Interviewer: A methionine on the target's helix lies where the binder's own helix and strand come together. What are these two proteins?

Designer: The target is a DUF1161 domain-containing protein from Pseudomonadota, possibly just one domain of it, and its partner is a 74-residue minibinder. All structures and binding effects here are computed, with nothing measured.

Interviewer: The target sequence is MTSILMALLIGSAGPAFAQDQLRETALQMQAGQQFAEKLIQNALPIGKTGDFQLALKEGKNWECLVRIKNGAGYGTTVTADAESPERACVKAVLALNKEKAL

The starting binder is MSELASPGGLPNSREALSEFAKKLIEELGAPDAELVSSVRRKNGKRIYEAEIIFPKRGNSFILIRELDEEEEEQ

Computed backbone of the complex, before any changes:
Amino acid sequence: MTSILMALLIGSAGPAFAQDQLRETALQMQAGQQFAEKLIQNALPIGKTGDFQLALKEGKNWECLVRIKNGAGYGTTVTADAESPERACVKAVLALNKEKAL
Amino acid sequence: MSELASPGGLPNSREALSEFAKKLIEELGAPDAELVSSVRRKNGKRIYEAEIIFPKRGNSFILIRELDEEEEEQ
Repeated sequence: MTSILMALLIGSAGPAFAQDQLRETALQMQAGQQFAEKLIQNALPIGKTGDFQLALKEGKNWECLVRIKNGAGYGTTVTADAESPERACVKAVLALNKEKAL
Repeated sequence: MSELASPGGLPNSREALSEFAKKLIEELGAPDAELVSSVRRKNGKRIYEAEIIFPKRGNSFILIRELDEEEEEQ
């Protein structure tokens, strides 16, 4: 349904949020998820696997949750916040690696 | 008080956040994504959570926003 898009282009009432905010969020999420995938693959202790989850809170505050998988279940889970998804995930992984003994 | 959504922040109403999440799915080109949303209370505040689930990738993305309840007298 492209009628709504035509109305926006013709100068009807603006959306409840800025369109460039939407585009910026999508770009940050895509780049952040790609970065986090590589970070989890390359920065966890040898022989460990994990996963992550990104969240955008309130506006520009990003949260990254990182969780170690230990084969039979879950190990350490760490959450960190930052101004970007990449920084949030680095903070979370650094906190995990601070406890290398698991 | 319904202020215009800040250009740098998430919308602060449930309807606008839901619309934002749906438009984000479109912008990402992920028409198979699933949107699951809920409202919960934390420290007396209403928190809107929207999880966008990408079934082909097996991951998700979360939007979290404290809702403004001061002007909900309708």

What happens with F20W, in the binder's first helix?

Designer: F20 rests against the target's F17, Q21, L22 and T25. The mutant shows a large predicted loss. No reliable binding arrangement emerges, perhaps because tryptophan's double ring is too big for the space.

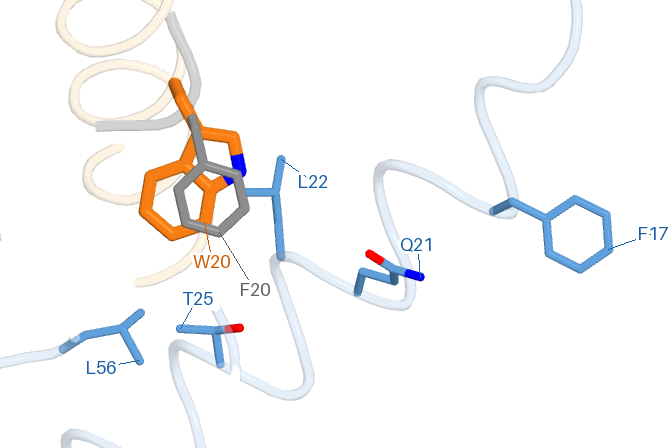
F20W near target F17, Q21, L22 and T25, with the old side chain gray, the new one orange and target residues blue. The close-ups each come from a single predicted structure, whose polar contacts are dashed; a bond that most other predictions lack is treated as absent in the text.

Interviewer: And E19R, next door?

Designer: E19 lies against the target's F17. The modelled interaction gets weaker. Arginine makes no lasting contact with the target, so losing that packing may be the cost.

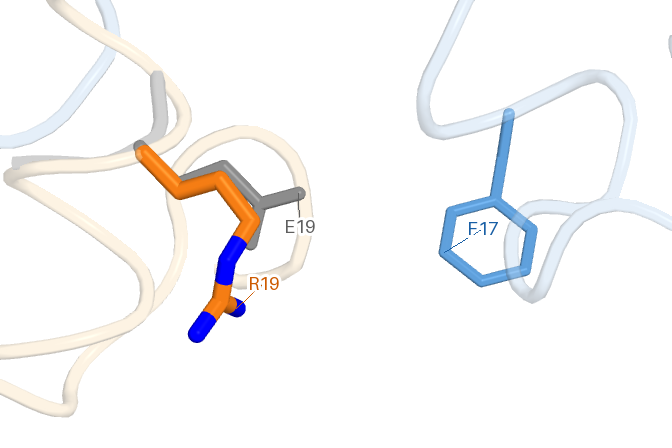
E19R beside target F17.

Interviewer: What about L10K, in the binder's opening loop?

Designer: L10 touches target L56, E58 and G59, and shares a backbone hydrogen bond with E58. The result is a predicted loss. Lysine lets go of the target and the binder shifts, giving up backbone bonds from G9 to target Q21 and from I64 to target E58. A nonpolar side chain probably anchors this loop better.

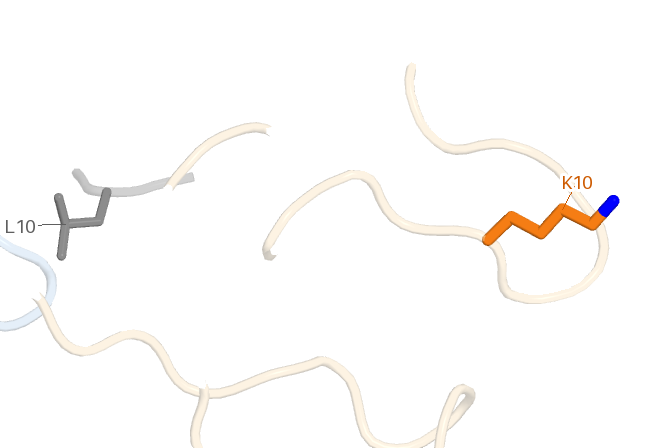
L10K, with the old binder laid onto the new pose.

Interviewer: How does M1Q/E27L/I62A fare?

Designer: M1 has no regular contact, and E27, in the helix, touches target A26. I62, in the third strand, lies on target Q53 and A55 and pairs its backbone with L54 and L56. Predicted binding stays about level, so the start remains the working design. L27 adds target L22, while A62 gives up Q53 but keeps the backbone pairing.

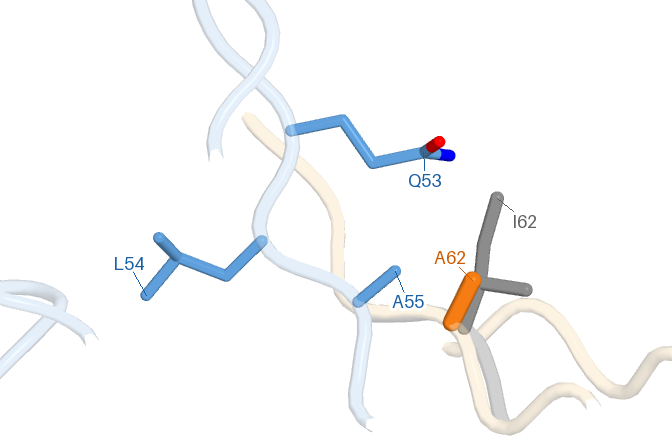
I62A with target Q53, L54 and A55.

Interviewer: And K23Q/E27L/I62A?

Designer: The additional helix residue, K23, sits against target F17 and L22. This time the modelled interaction gets stronger, and the mutant becomes the working design. Q23 keeps L22, L27 covers L22, R23 and A26, and the binder's N59 gains a hydrogen bond to target Q33. Comparison with the previous mutant hints that K23Q helps, but that one also carried M1Q, so no single change earns the credit.

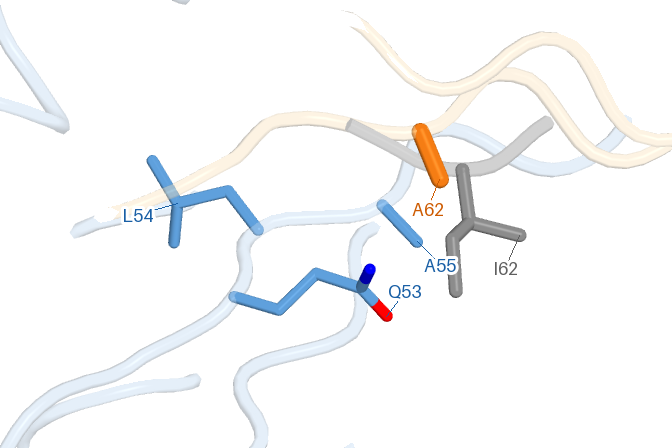
I62A beside target Q53, L54 and A55.

Interviewer: Further along the strand, what does I64M do?

Designer: I64 contacts target A55 and K57, with a backbone bond to L56. It brings a predicted loss. Methionine keeps those contacts and adds a backbone bond to E58, yet the binder's R57 and N59 lose contacts with target Q33. Isoleucine branches close to the backbone, which favors strands, so it may hold this one in better position.

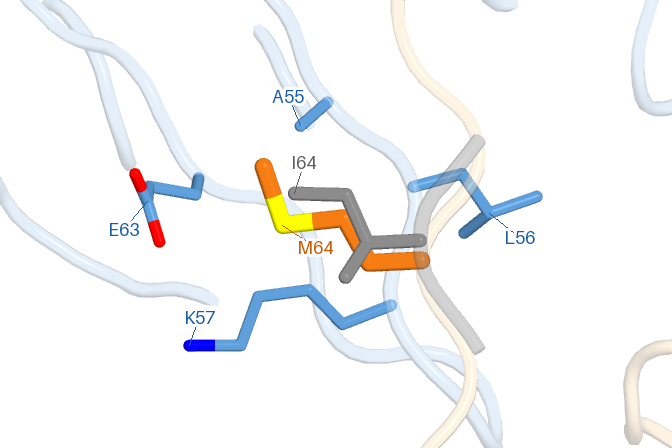
I64M among target A55, L56, K57 and E63.

Interviewer: And I64Q?

Designer: It replaces the same isoleucine, over A55 and K57, and the modelled interaction again weakens. Glutamine also gains the E58 bond, but drops A55, and the same Q33 contacts disappear. That fits a preference for isoleucine's shape.

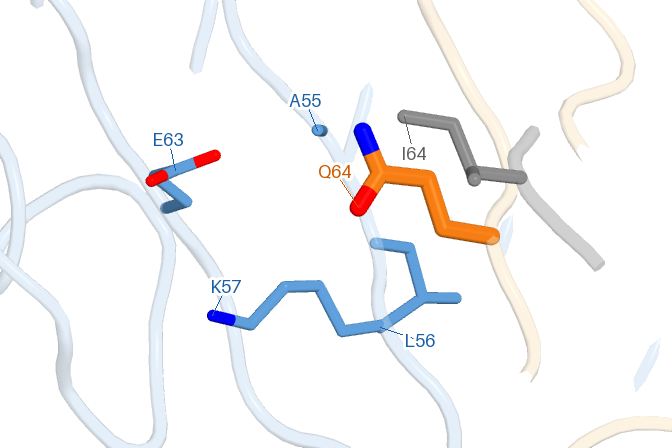
I64Q among target A55, L56, K57 and E63.

Interviewer: What comes of Q23E/F61I/A62K?

Designer: Q23 touches target L22. F61, in the strand, nestles among target M29, L54, L56 and W62, and A62 pairs with the target strand beside A55. The predicted loss is large, with no dependable pose. New charges beside nonpolar surface could be responsible, as could the reshaping at 61, but the effects cannot be separated.

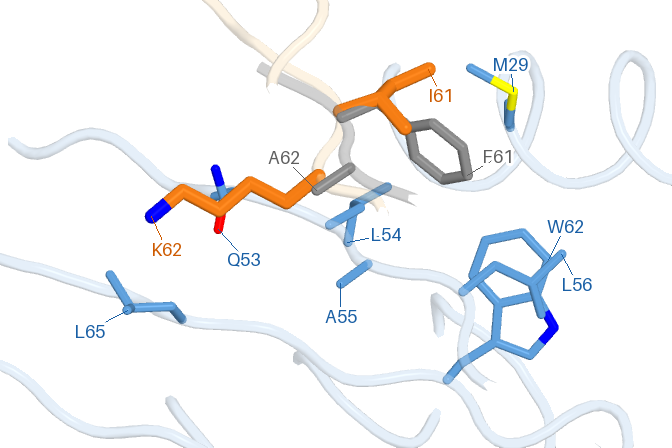
F61I and A62K laid onto the earlier design's pose, near target M29, Q53, L54, A55, L56 and W62.

Interviewer: Back on the helix, what about L28F?

Designer: L28 meets target A26, M29 and Q30. Predicted binding weakens. Phenylalanine keeps M29 and Q30 but loses A26, and the binder's R57 and N59 give up contacts with Q33. The ring may prop this end of the interface apart.

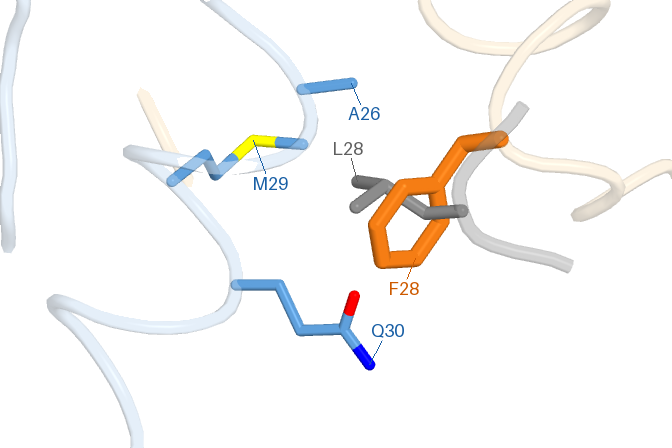
L28F against target A26, M29 and Q30.

Interviewer: And A16E/F54G/I64L?

Designer: A16, in the helix, has no persistent contact. F54, in the second strand, touches target M29, and I64 lies on A55 and K57. The modelled interaction gets much weaker, and the complex has no trustworthy arrangement. Glycine removes a whole ring and suits strands poorly, which makes it a suspect, though either other change could contribute.

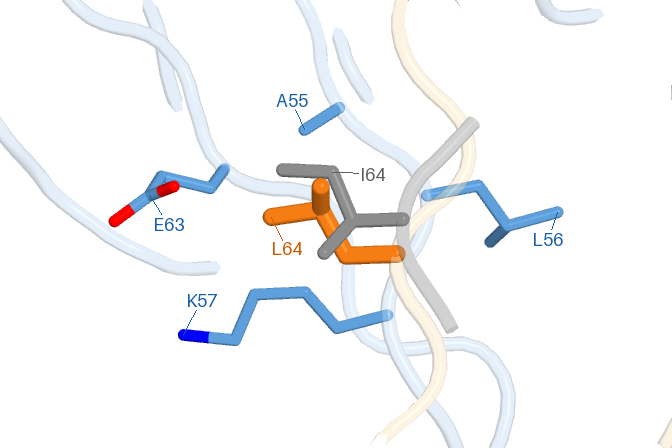
I64L near target A55, L56, K57 and E63.

Interviewer: How about S2V/L4W/S60D?

Designer: S2 and L4, in the opening loop, make no steady contact. S60, in the third strand, hydrogen-bonds to target Q53 and to the backbone of L54. A large predicted loss follows, and the binder's placement becomes uncertain. Aspartate is a poor strand former and might upset the pairing, but it is not tested alone.

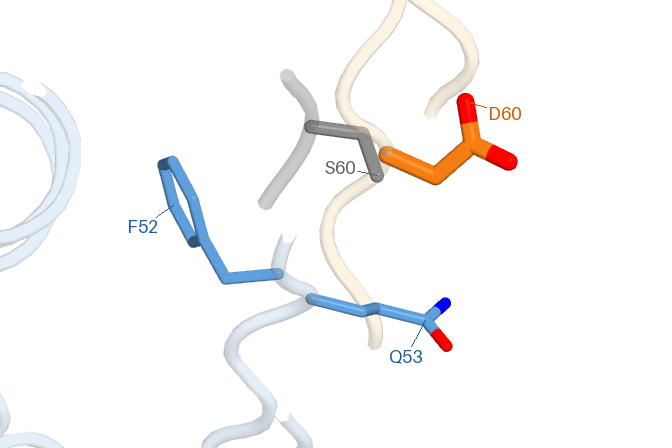
S60D beside target F52 and Q53.

Interviewer: What does R65Y do, toward the strand's other end?

Designer: R65 forms a salt bridge with target E58. The change gives a predicted loss. Tyrosine lies against E58 but cannot balance its charge, which is the likely cost. The binder's L10 also leaves target L56, and R57 leaves Q33.

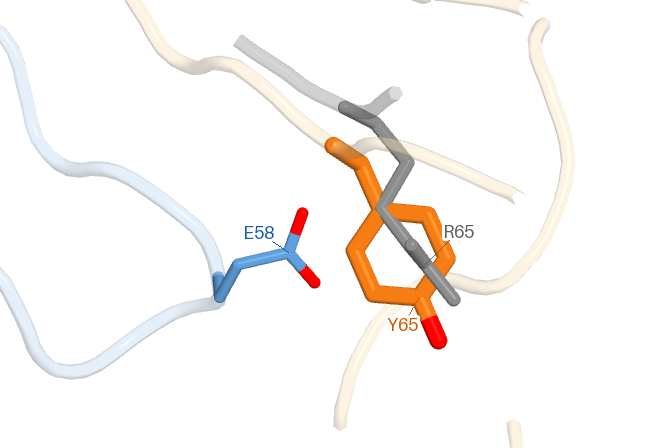
R65Y with target E58.

Interviewer: And F61Y?

Designer: F61 occupies the nonpolar patch of target M29, L54, L56 and W62. With tyrosine, the modelled interaction is weaker. It hydrogen-bonds to the M29 backbone and reaches Q33, but loses L56 and W62, while the binder's L28 comes off M29. The new bond apparently does not pay for fitting a larger, more polar group here.

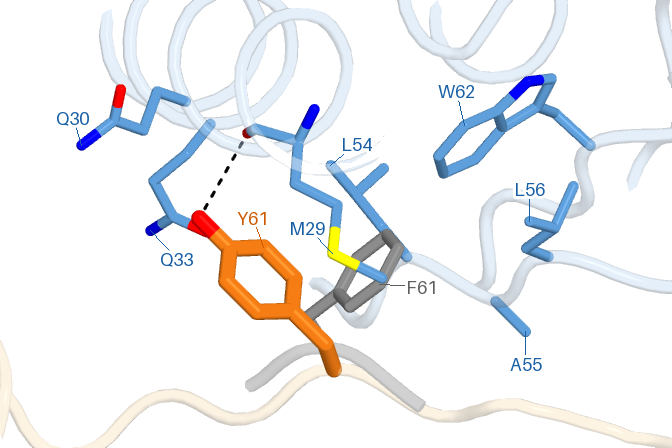
F61Y among target M29, Q33, L54, L56 and W62.

Interviewer: What happens with L24E?

Designer: L24 sits mid-interface on the binder's helix, against target L22, T25 and A26. Predicted binding falls sharply, leaving no credible pose. Burying a charge against this mostly nonpolar surface is probably too expensive.

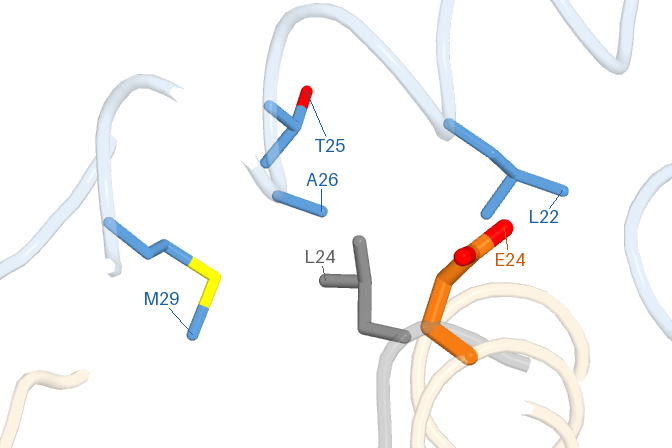
L24E laid onto the earlier design's pose, with target L22, T25, A26 and M29.

Interviewer: And F20M, a helical turn away?

Designer: In the working design, F20 touches target Q21, L22 and T25. The mutant yields a predicted gain and becomes the working design. Methionine keeps only L22 of those, so added contact is not the explanation. Together with the tryptophan result, this suggests a tight spot where a slim, flexible chain fits more easily than a ring.

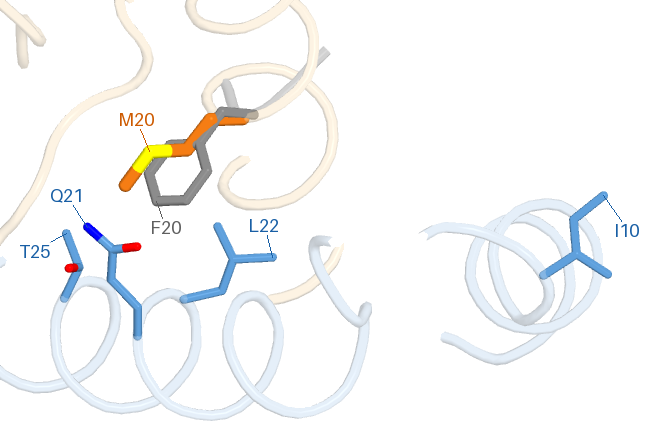
F20M near target I10, Q21, L22 and T25.

Interviewer: Where does L10I/L24Y/I64F lead?

Designer: L10 lies on target L56 and K57 and bonds to E58 through the backbone. L24 touches L22, T25, A26 and M29, and I64 covers A55 and K57. The modelled interaction becomes far weaker, with no well-defined complex. The new rings may crowd the interface, although the blame cannot be pinned on one change.

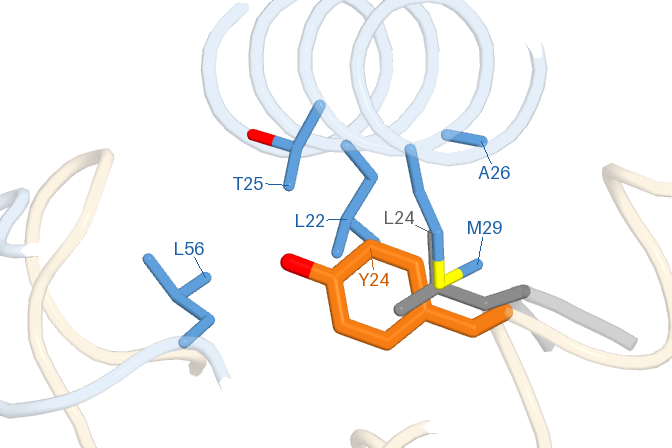
L24Y with target L22, T25, A26, M29 and L56.

Interviewer: What about A62M alone?

Designer: A62 now touches target Q53 and A55, with backbone bonds to L54 and L56. There is a large predicted loss. Methionine retains all of that, but the binder's S60 loses its backbone bonds to target F52 and L54, and E66 comes close to the like-charged target E58. Alanine and the original isoleucine are both accommodated, so the longer chain may be what disturbs the pairing.

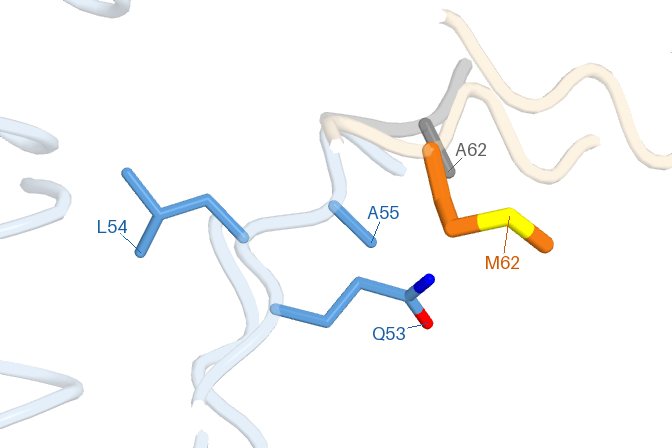
A62M over target Q53, L54 and A55.

Interviewer: And G8D, in the opening loop?

Designer: G8 only grazes target G59. Predicted binding is essentially unchanged, and the glycine stays. Aspartate lies against target E58, where added contact and charge repulsion may cancel out.

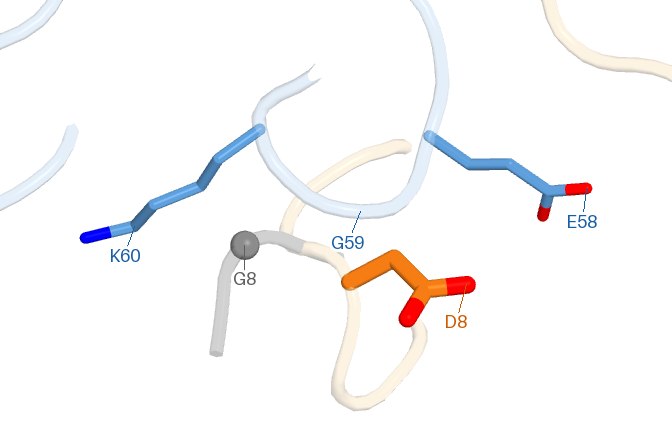
G8D near target E58, G59 and K60.

Interviewer: How does F61L fare?

Designer: At this stage F61 contacts target M29, Q33 and L54. The modelled interaction strengthens, and the change is kept. Leucine touches the same residues, while a hydrogen bond to target Q53 is lost from the binder's S60 and gained from E49. The contacts say little about why, but given the tyrosine result, a smaller nonpolar group may simply fit better.

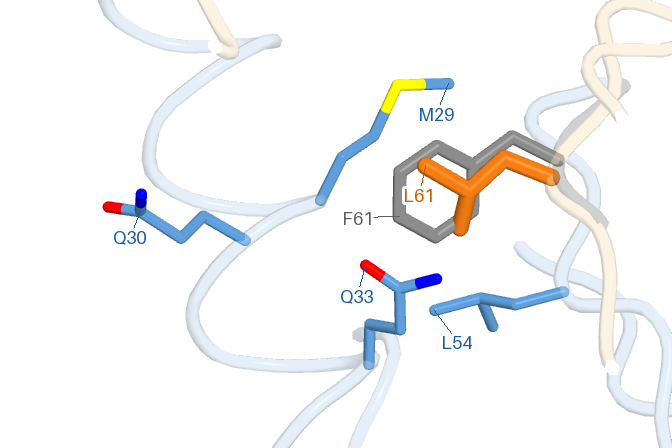
F61L among target M29, Q30, Q33 and L54.

Interviewer: Which design comes out best overall?

Designer: The one carrying F20M/K23Q/E27L/I62A/F61L, with a confidently modelled interface and a large predicted gain over the start. Its sequence is MSELASPGGLPNSREALSEMAKQLIELLGAPDAELVSSVRRKNGKRIYEAEIIFPKRGNSLALIRELDEEEEEQ

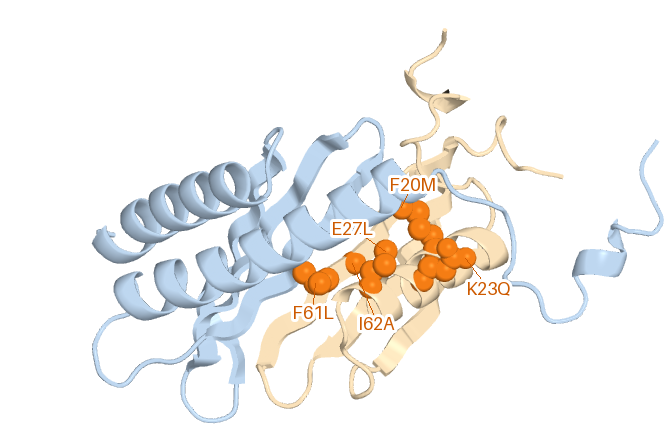
The whole final complex, with the target pale blue, the binder pale orange and side chains that differ from the start as orange spheres.

Interviewer: So what does this target want from a binder?

Designer: The predictions favor a strand that pairs with the target's backbone from F52 to L56, beside a helix covering target L22 through Q30. On the binder's helix, they favor methionine at 20 and leucine at 24 and 28, with Q23 and L27 supported only in combination. On its strand, they favor serine at 60, leucine at 61 facing target M29 and L54, a compact residue at 62 and isoleucine at 64.

Around the edges, they favor keeping the binder's L10 on target L56, E19 on F17 and R65 paired with E58, with R57 and N59 reaching Q33 and E37. They argue against bulky rings at 20, 28 and 61, charges at 10 and 24, and long, flexible side chains at 62 and 64.